Tuning a nanobody against a glucose-specific IIA protein

The starting design is a 120-residue nanobody that sits against its target, the PTS system glucose-specific IIA component from Longibaculum muris, using all three CDR loops and some framework. Every structure and binding outcome here is a computed prediction, and none comes from an experiment.

Target: MFLKKNTIIHAICGGKIVYLDDIDDYAFSHYLIGDGIAIETDQREIYSPCDGIITTIAQSGHAFTMQLKNGIELLIHIGINHQHHSSEYFHYHIQVGEQVTSQTLILTLDKNYISLHNHEILIPIIVLNSQEHPIKTMTTSPKVTLGQKILTLK

Starting nanobody: QVQLQESGGGLVQPGGSLRLSCAASGSVSRKNEMGWYRQTPGNQRELVATIFFLGDTEYADSLKGRFTISRENAENTVYLQMNSLKPEDTAIYYCKYVRLQWRGPSPEYWGQGTQVTVSS

Predicted structure:
């Protein structure tokens, strides 16, 4: 019987930490989707926050979900909702069903997308089943670099 | 299992409008992505429009401005408003449903299709 370990979630890119309460979007800021954290970034490369399997990629590519071995489900959402998307902006390097690690490059944002958003892309990282897997710790750093620990989950 | 029931297809004259409806039932979740695809004989099924549960949308470039996808807030039902219809819009229109919370890769569900015919 293995001892239960906390799950570590890593920054998917470098950027500024934005707490969910501060997001200008009702669903995210009121935790209707789940608990989590966000990163505001000017980086084009988005990496996996942890080890797991990719379970969904939205048709436009603006969001993906993944499932960890212990049943944790994450949503990574590029931008806040209400946006009209074009799939040409989101270039995925992996497929649904693929096993990934925290060192896996998931997608590259088109540079025209970055420019369109003034190099300020807000990316919520949401634990979809956070009631079953509550956040134990959250980074207090105002800025993070790729791969830096941002959350631990139970 | 998710079941999809499409409706609203039919015969319409060029320039006319139709509104397609797709209702999802069974093991549904509000965390989903739904959409419309269409197919003509001998061709692959092509994207028309999708809507993510958070409201994000995508449309095929050639249909931008004429078609609008929307969602019924209280139900797992999506609509496709099709305006300024042209003969080339004649196709079978299929509803697609993807449930985000699933063990492993999310399964895709398809409706049986509804025929839209645009001719004078």
């Amino acid at each position: 019987m293995f001892l239960k370990k906390n799950t570590i979630i890593h920054a998917i890119c470098g950027g500024k930490i934005v707490y969910l309460d501060d997001i200008d979007d009702y669903a995210f800021s009121h935790y209707l989707i789940g608990d989590g954290i966000a990163i505001e970034t000017d980086q084009r490369e988005i990496y996996s926050p942890c080890d797991g399997i990719i379970t969904t990629i939205a048709q436009s590519g603006h969001a993906f979900t993944m499932q960890l071995k212990n049943g944790i489900e994450l949503l990574i959402h590029i931008g806040i909702n209400h946006q009209h998307h074009s799939s040409e902006y989101f270039h995925y390097h992996i497929q649904v069903g693929e096993q990934v690690t925290s060192q896996t490059l998931i997608l590259t944002l088109d540079k025209n997308y970055i420019s369109l958003h003034n190099h300020e892309i807000l990316i919520p990282i949401i634990v979809l089943n956070s009631q079953e897997h509550p956040i134990k710790t959250m980074t207090t750093s105002p800025k993070v670099t790729l791969g830096q620990k941002i959350l631990t989950l139970k | 299992q998710v079941q999809l029931q499409e409706s609203g297809g039919g015969l319409v004259q060029p320039g006319g409008s139709l509104r397609l409806s797709c209702a999802a039932s069974g093991s549904v979740s509000r965390k989903n992505e739904m959409g419309w695809y269409r197919q003509t004989p001998g061709n692959q099924r092509e994207l028309v429009a999708t809507i993510f549960f958070l409201g994000d949308t995508e449309y095929a470039d050639s249909l931008k401005g004429r078609f609008t996808i929307s969602r019924e807030n209280a139900e797992n039902t999506v609509y496709l408003q099709m305006n300024s219809l042209k003969p080339e819009d004649t196709a079978i229109y299929y509803c697609k449903y993807v449930r985000l919370q699933w063990r492993g890769p999310s399964p895709e569900y398809w409706g049986q299709g509804t025929q839209v015919t645009v001719s004078s």

Numbering is sequential along each chain, not by an antibody scheme. The binder's CDR1 and framework meet the target's Q59, CDR2 reaches I33 and a cluster of histidines, and CDR3 lies against the strands carrying T55, T65 and E73. Each variant makes one change to the parent sequence, the best design so far, and is compared with it.

1. What happens with F to T at position 53, in CDR2? The variant is predicted to bind far more weakly. The binder's F53 packs against the target's I33, and with threonine no reliable pose emerges. A small, polar side chain probably cannot cover that hydrophobic spot.

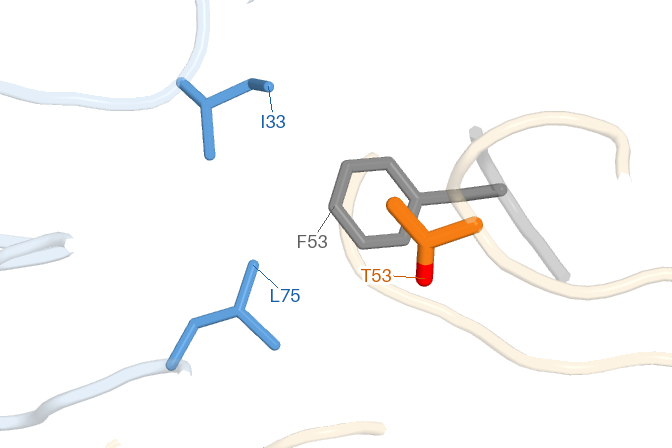
F to T at position 53, laid onto the parent's pose near I33 and L75, with the old side chain gray, the new one orange and target residues blue. Throughout, dashed lines are the polar contacts of just the one model drawn; a bond that most other predictions lack is treated as absent in the text.

2. How does E to S at position 33, in CDR1, fare? Predicted binding is much weaker. The binder's E33 lies against the target's A58 and Q59 and hydrogen-bonds to the Q59 backbone. Serine is probably too short to do the same, and the complex can no longer be modelled with confidence.

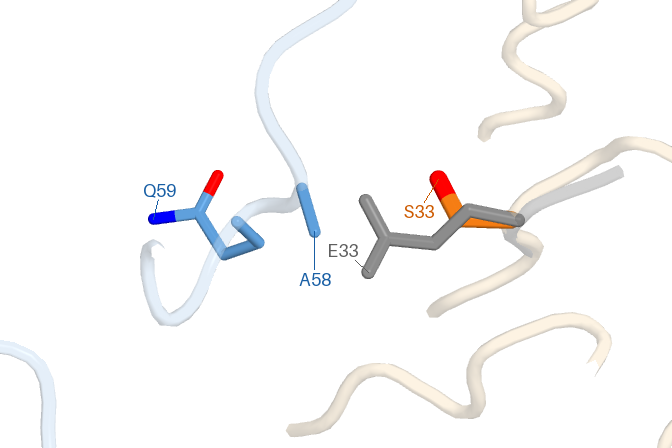
E to S at position 33, laid onto the parent's pose beside target A58 and Q59.

3. What about F to Y at position 52, in CDR2? This variant is expected to bind far more weakly. The binder's F52 nestles among the target's A58, H62, A63 and H77. Tyrosine adds only a hydroxyl yet yields no dependable pose, suggesting a snug site that suits a nonpolar ring.

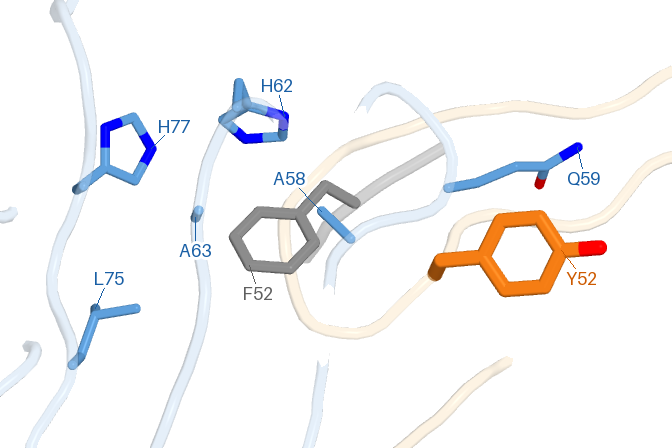
F to Y at position 52, with target A58, H62, A63 and H77.

4. What follows from E to M at position 58, in CDR2? The variant is predicted to bind more tightly. Glutamate packs against the target's S60 and S87 and hydrogen-bonds to both. Methionine gives up those bonds, keeps the packing and adds the target's Q59. A neutral, flexible chain may cost less to bury here than a charge. M58 joins the parent sequence.

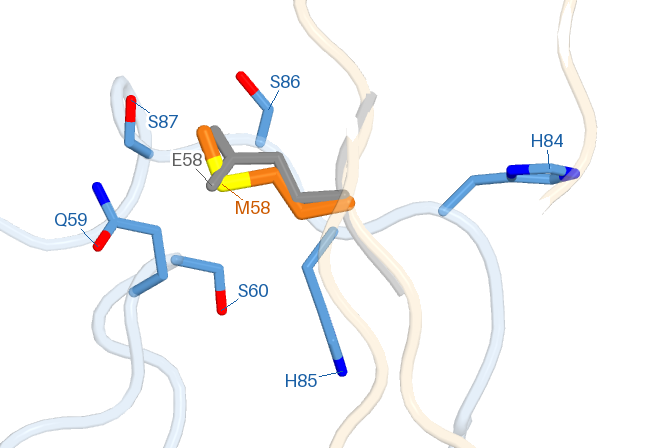
E to M at position 58, with target Q59, S60 and S87.

5. How does the design respond to F to D at position 52? Much weaker binding is predicted, with no trustworthy pose. Aspartate replaces the ring that rests on the target's A58, H62, A63 and H77 with a short, charged group. As with tyrosine, polarity seems poorly suited to this site.

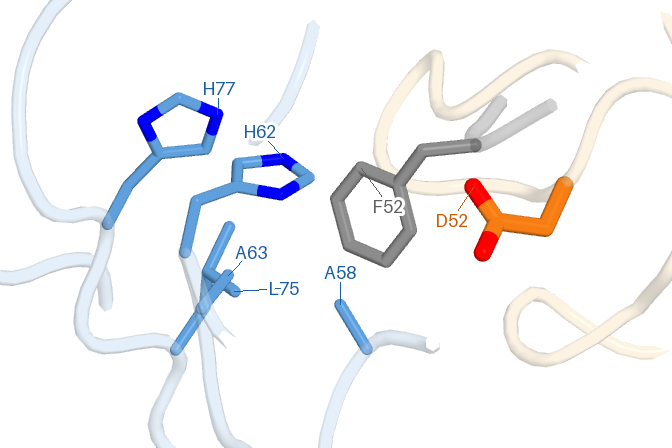
F to D at position 52, with target A58, H62, A63 and H77.

6. What does G to T at position 104, in CDR3, do? The variant is predicted to bind far more weakly. The backbones of the binder's G104 and W102 both hydrogen-bond to the target's Q67. Both bonds vanish, and threonine only grazes the target's T55. Glycine may allow a loop shape that a branched residue resists.

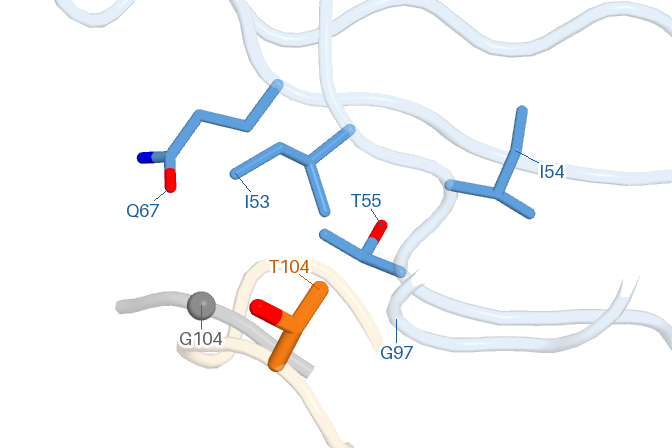
G to T at position 104, with target T55 and Q67.

7. And L to G at position 100, in CDR3? Modelled binding is far weaker. The binder's L100 rests on the target's T65, whereas glycine has no side chain to offer and gives no convincing pose. Lost packing and a floppier loop could both contribute.

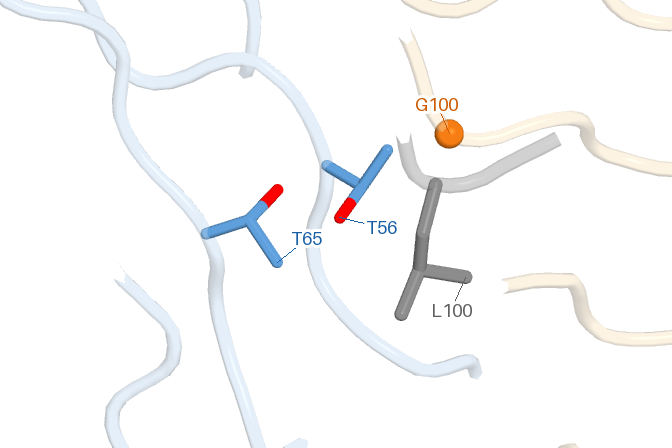
L to G at position 100, laid onto the parent's pose near target T56 and T65.

8. Where does G to D at position 55, in CDR2, lead? The variant is predicted to bind about as tightly as the parent sequence. Both residues merely brush the target's H82. The binder's M58 gains packing on the target's H84 and S86, while binder D56 loses target H85 and binder K31 loses a hydrogen bond to the target's I33 backbone. These shifts may cancel, and glycine stays.

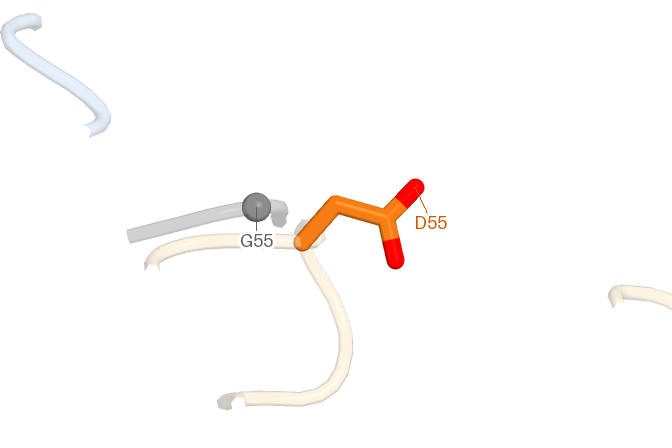
G to D at position 55, with no target residue close enough to be drawn.

9. What comes of F to Y at position 53? The prediction is for much weaker binding. The binder's F53 covers the target's I33, and tyrosine leaves the pose uncertain despite keeping a ring. Together with threonine, this suggests that the patch prefers a wholly nonpolar partner.

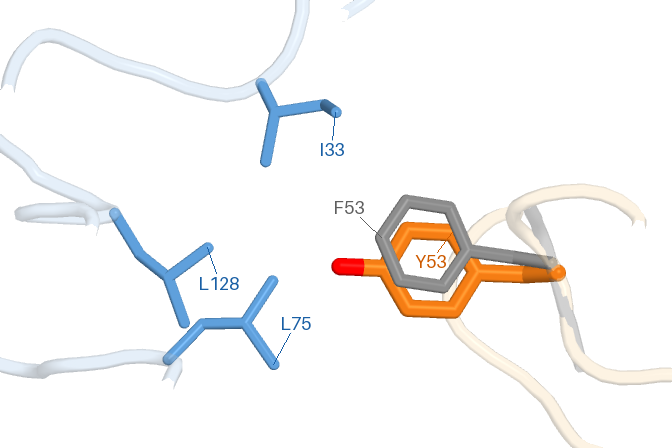
F to Y at position 53, with target I33, L75 and L128.

10. What is the effect of T to S at position 50, in CDR2? Tighter binding is predicted. Both residues pack against the target's Q59, so the contacts alone do not explain the gain. Dropping a methyl group may ease crowding around that glutamine, which several binder residues share. S50 is carried forward alongside M58.

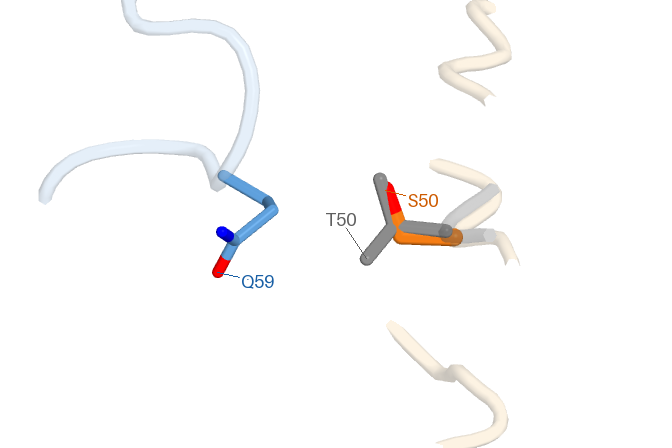
T to S at position 50, beside target Q59.

11. How does L to Y at position 100 turn out? The variant is expected to bind much more weakly. Tyrosine trades leucine's contact with the target's T65 for packing on T56 and a hydrogen bond to the I57 backbone. The pose moves, and binder K31 gains a salt bridge with target E73. However, binder E33 loses target A58, and binder L47 and S50 lose target Q59. The larger ring may displace the nanobody.

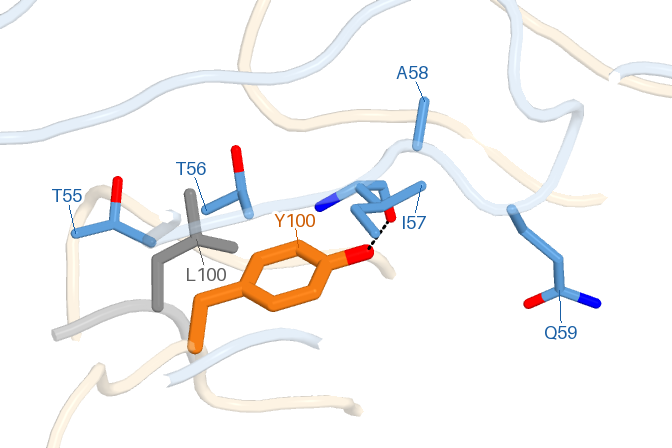
L to Y at position 100, with the old binder laid onto the new pose near target T56, I57 and Q59.

12. What happens with G to A at position 55? Predicted binding becomes far weaker. Glycine skims the target's H82, while alanine skims H77 in a shifted pose. The binder's M58, L100 and Q101 lose their packing on the target's S87, T65 and L128, respectively. Since the larger aspartate is tolerated, size alone cannot account for this, and the cause is unclear.

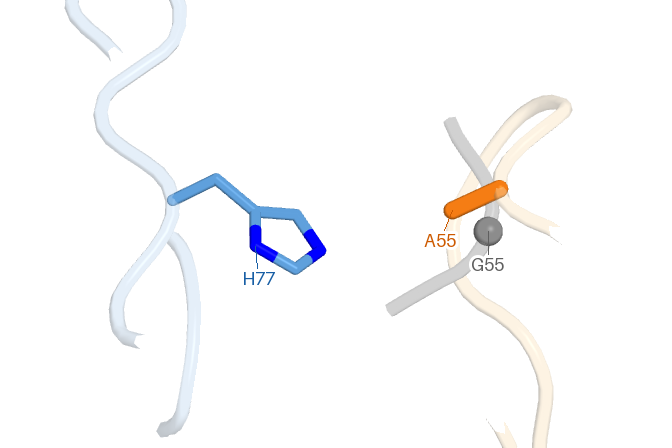
G to A at position 55, with the old binder laid onto the new pose near target H77.

13. What about L to P at position 100? This variant is predicted to bind far more weakly. Leucine's packing on the target's T65 gives way to a complex with no reliable pose. Proline is shorter and constrains the backbone. With glycine and tyrosine, it points to a need for leucine's particular reach and shape.

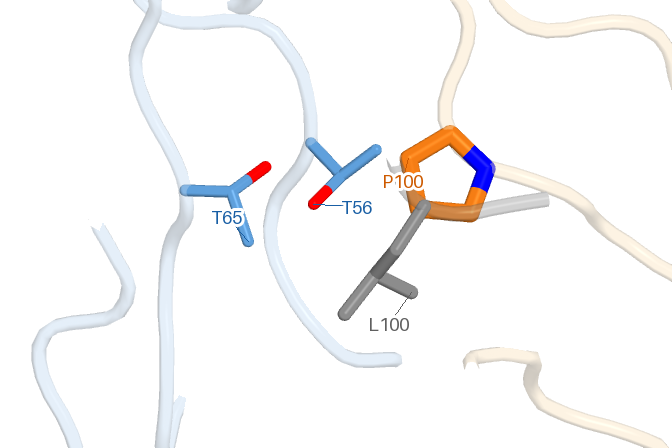
L to P at position 100, with target T56 and T65.

14. How does K to Y at position 31, in CDR1, fare? Binding is modelled as much weaker. Lysine packs on the target's I33, but tyrosine makes only glancing contact with L32 and I33. Binder R30 gains a hydrogen bond to the target's L32 backbone and binder L54 reaches target H77, while binder Q101 loses target L128. A rigid ring may fit less well than a slender chain.

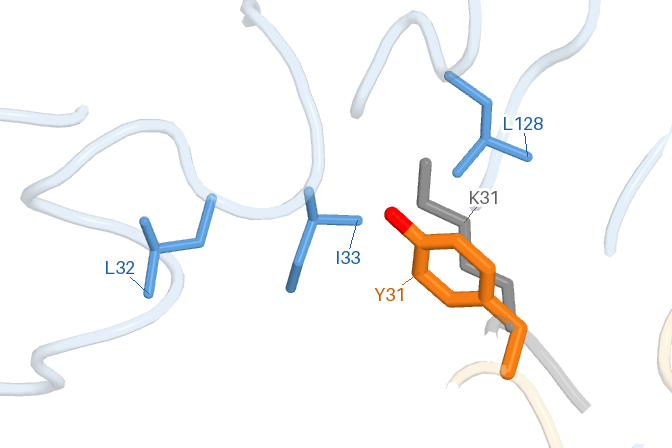
K to Y at position 31, with target L32, I33 and L128.

15. And K to R at position 31? The variant is predicted to bind more weakly. Arginine exchanges lysine's packing on the target's I33 for packing on L128 and hydrogen bonds to both backbones, and binder P105 gains target V96. Both replacements lose the close packing on I33, which may matter more than added hydrogen bonds.

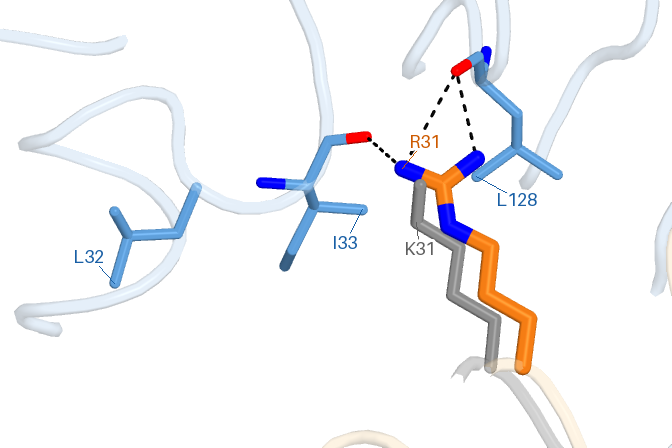
K to R at position 31, with target L32, I33 and L128.

16. What does S to I at position 50 do? Far weaker binding is predicted. Isoleucine still packs on the target's Q59, but the binder's L47, M58 and L100 lose the target's Q59, S87 and T65, respectively. New contacts from binder K31, L54 and L100 to target L128, H77 and T56 do not appear to compensate. The order of serine, threonine and isoleucine suggests that space here is limited.

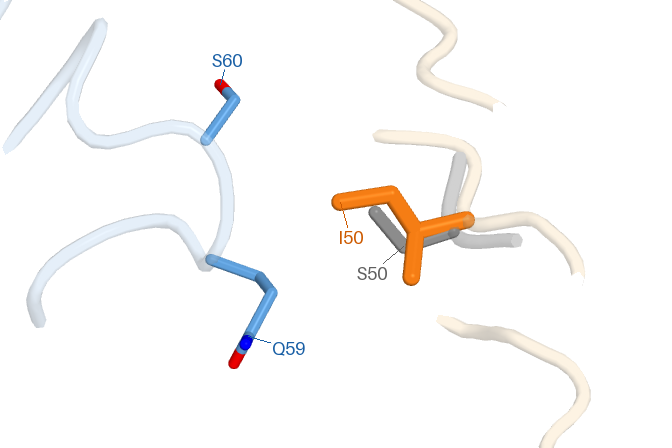
S to I at position 50, with target Q59 and S60.

The best design combines E to M at position 58 with T to S at position 50. It is predicted to bind far more tightly than the starting design, with a confidently modelled interface.

Final nanobody: QVQLQESGGGLVQPGGSLRLSCAASGSVSRKNEMGWYRQTPGNQRELVASIFFLGDTMYADSLKGRFTISRENAENTVYLQMNSLKPEDTAIYYCKYVRLQWRGPSPEYWGQGTQVTVSS

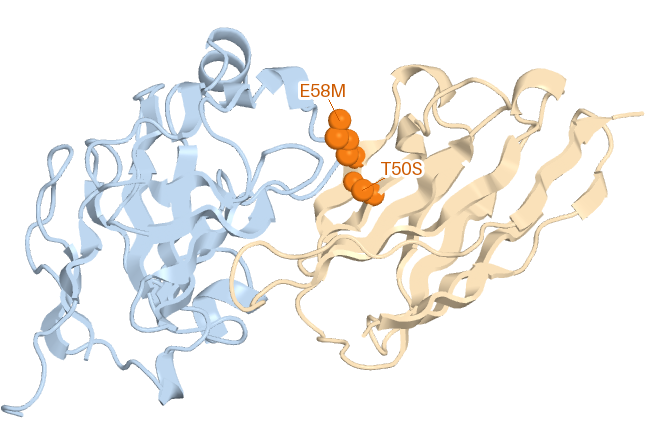
The whole final complex, with the target pale blue, the binder pale orange and the changed side chains at positions 50 and 58 as orange spheres.

What, then, does this target want? The predictions favor phenylalanine at binder positions 52 and 53, against the target's A58, H62 and A63 and its I33, respectively. Around the target's Q59 they favor a long hydrogen-bonding glutamate at binder position 33, a small serine at 50 and a neutral methionine at 58. They also favor lysine at 31 on target I33, leucine at 100 on target T65, and glycine at 104 beside target Q67. The binder's D56 and T57 hydrogen-bond to the target's histidines, and its Q101 to E73, though no variant tests them.

The predictions argue against polar replacements for either phenylalanine, shortening to serine at 33, bulk at 50, alanine at 55, and the replacements tried at 31, 100 and 104. Added hydrogen bonds are not enough when a change disturbs the packing already in place.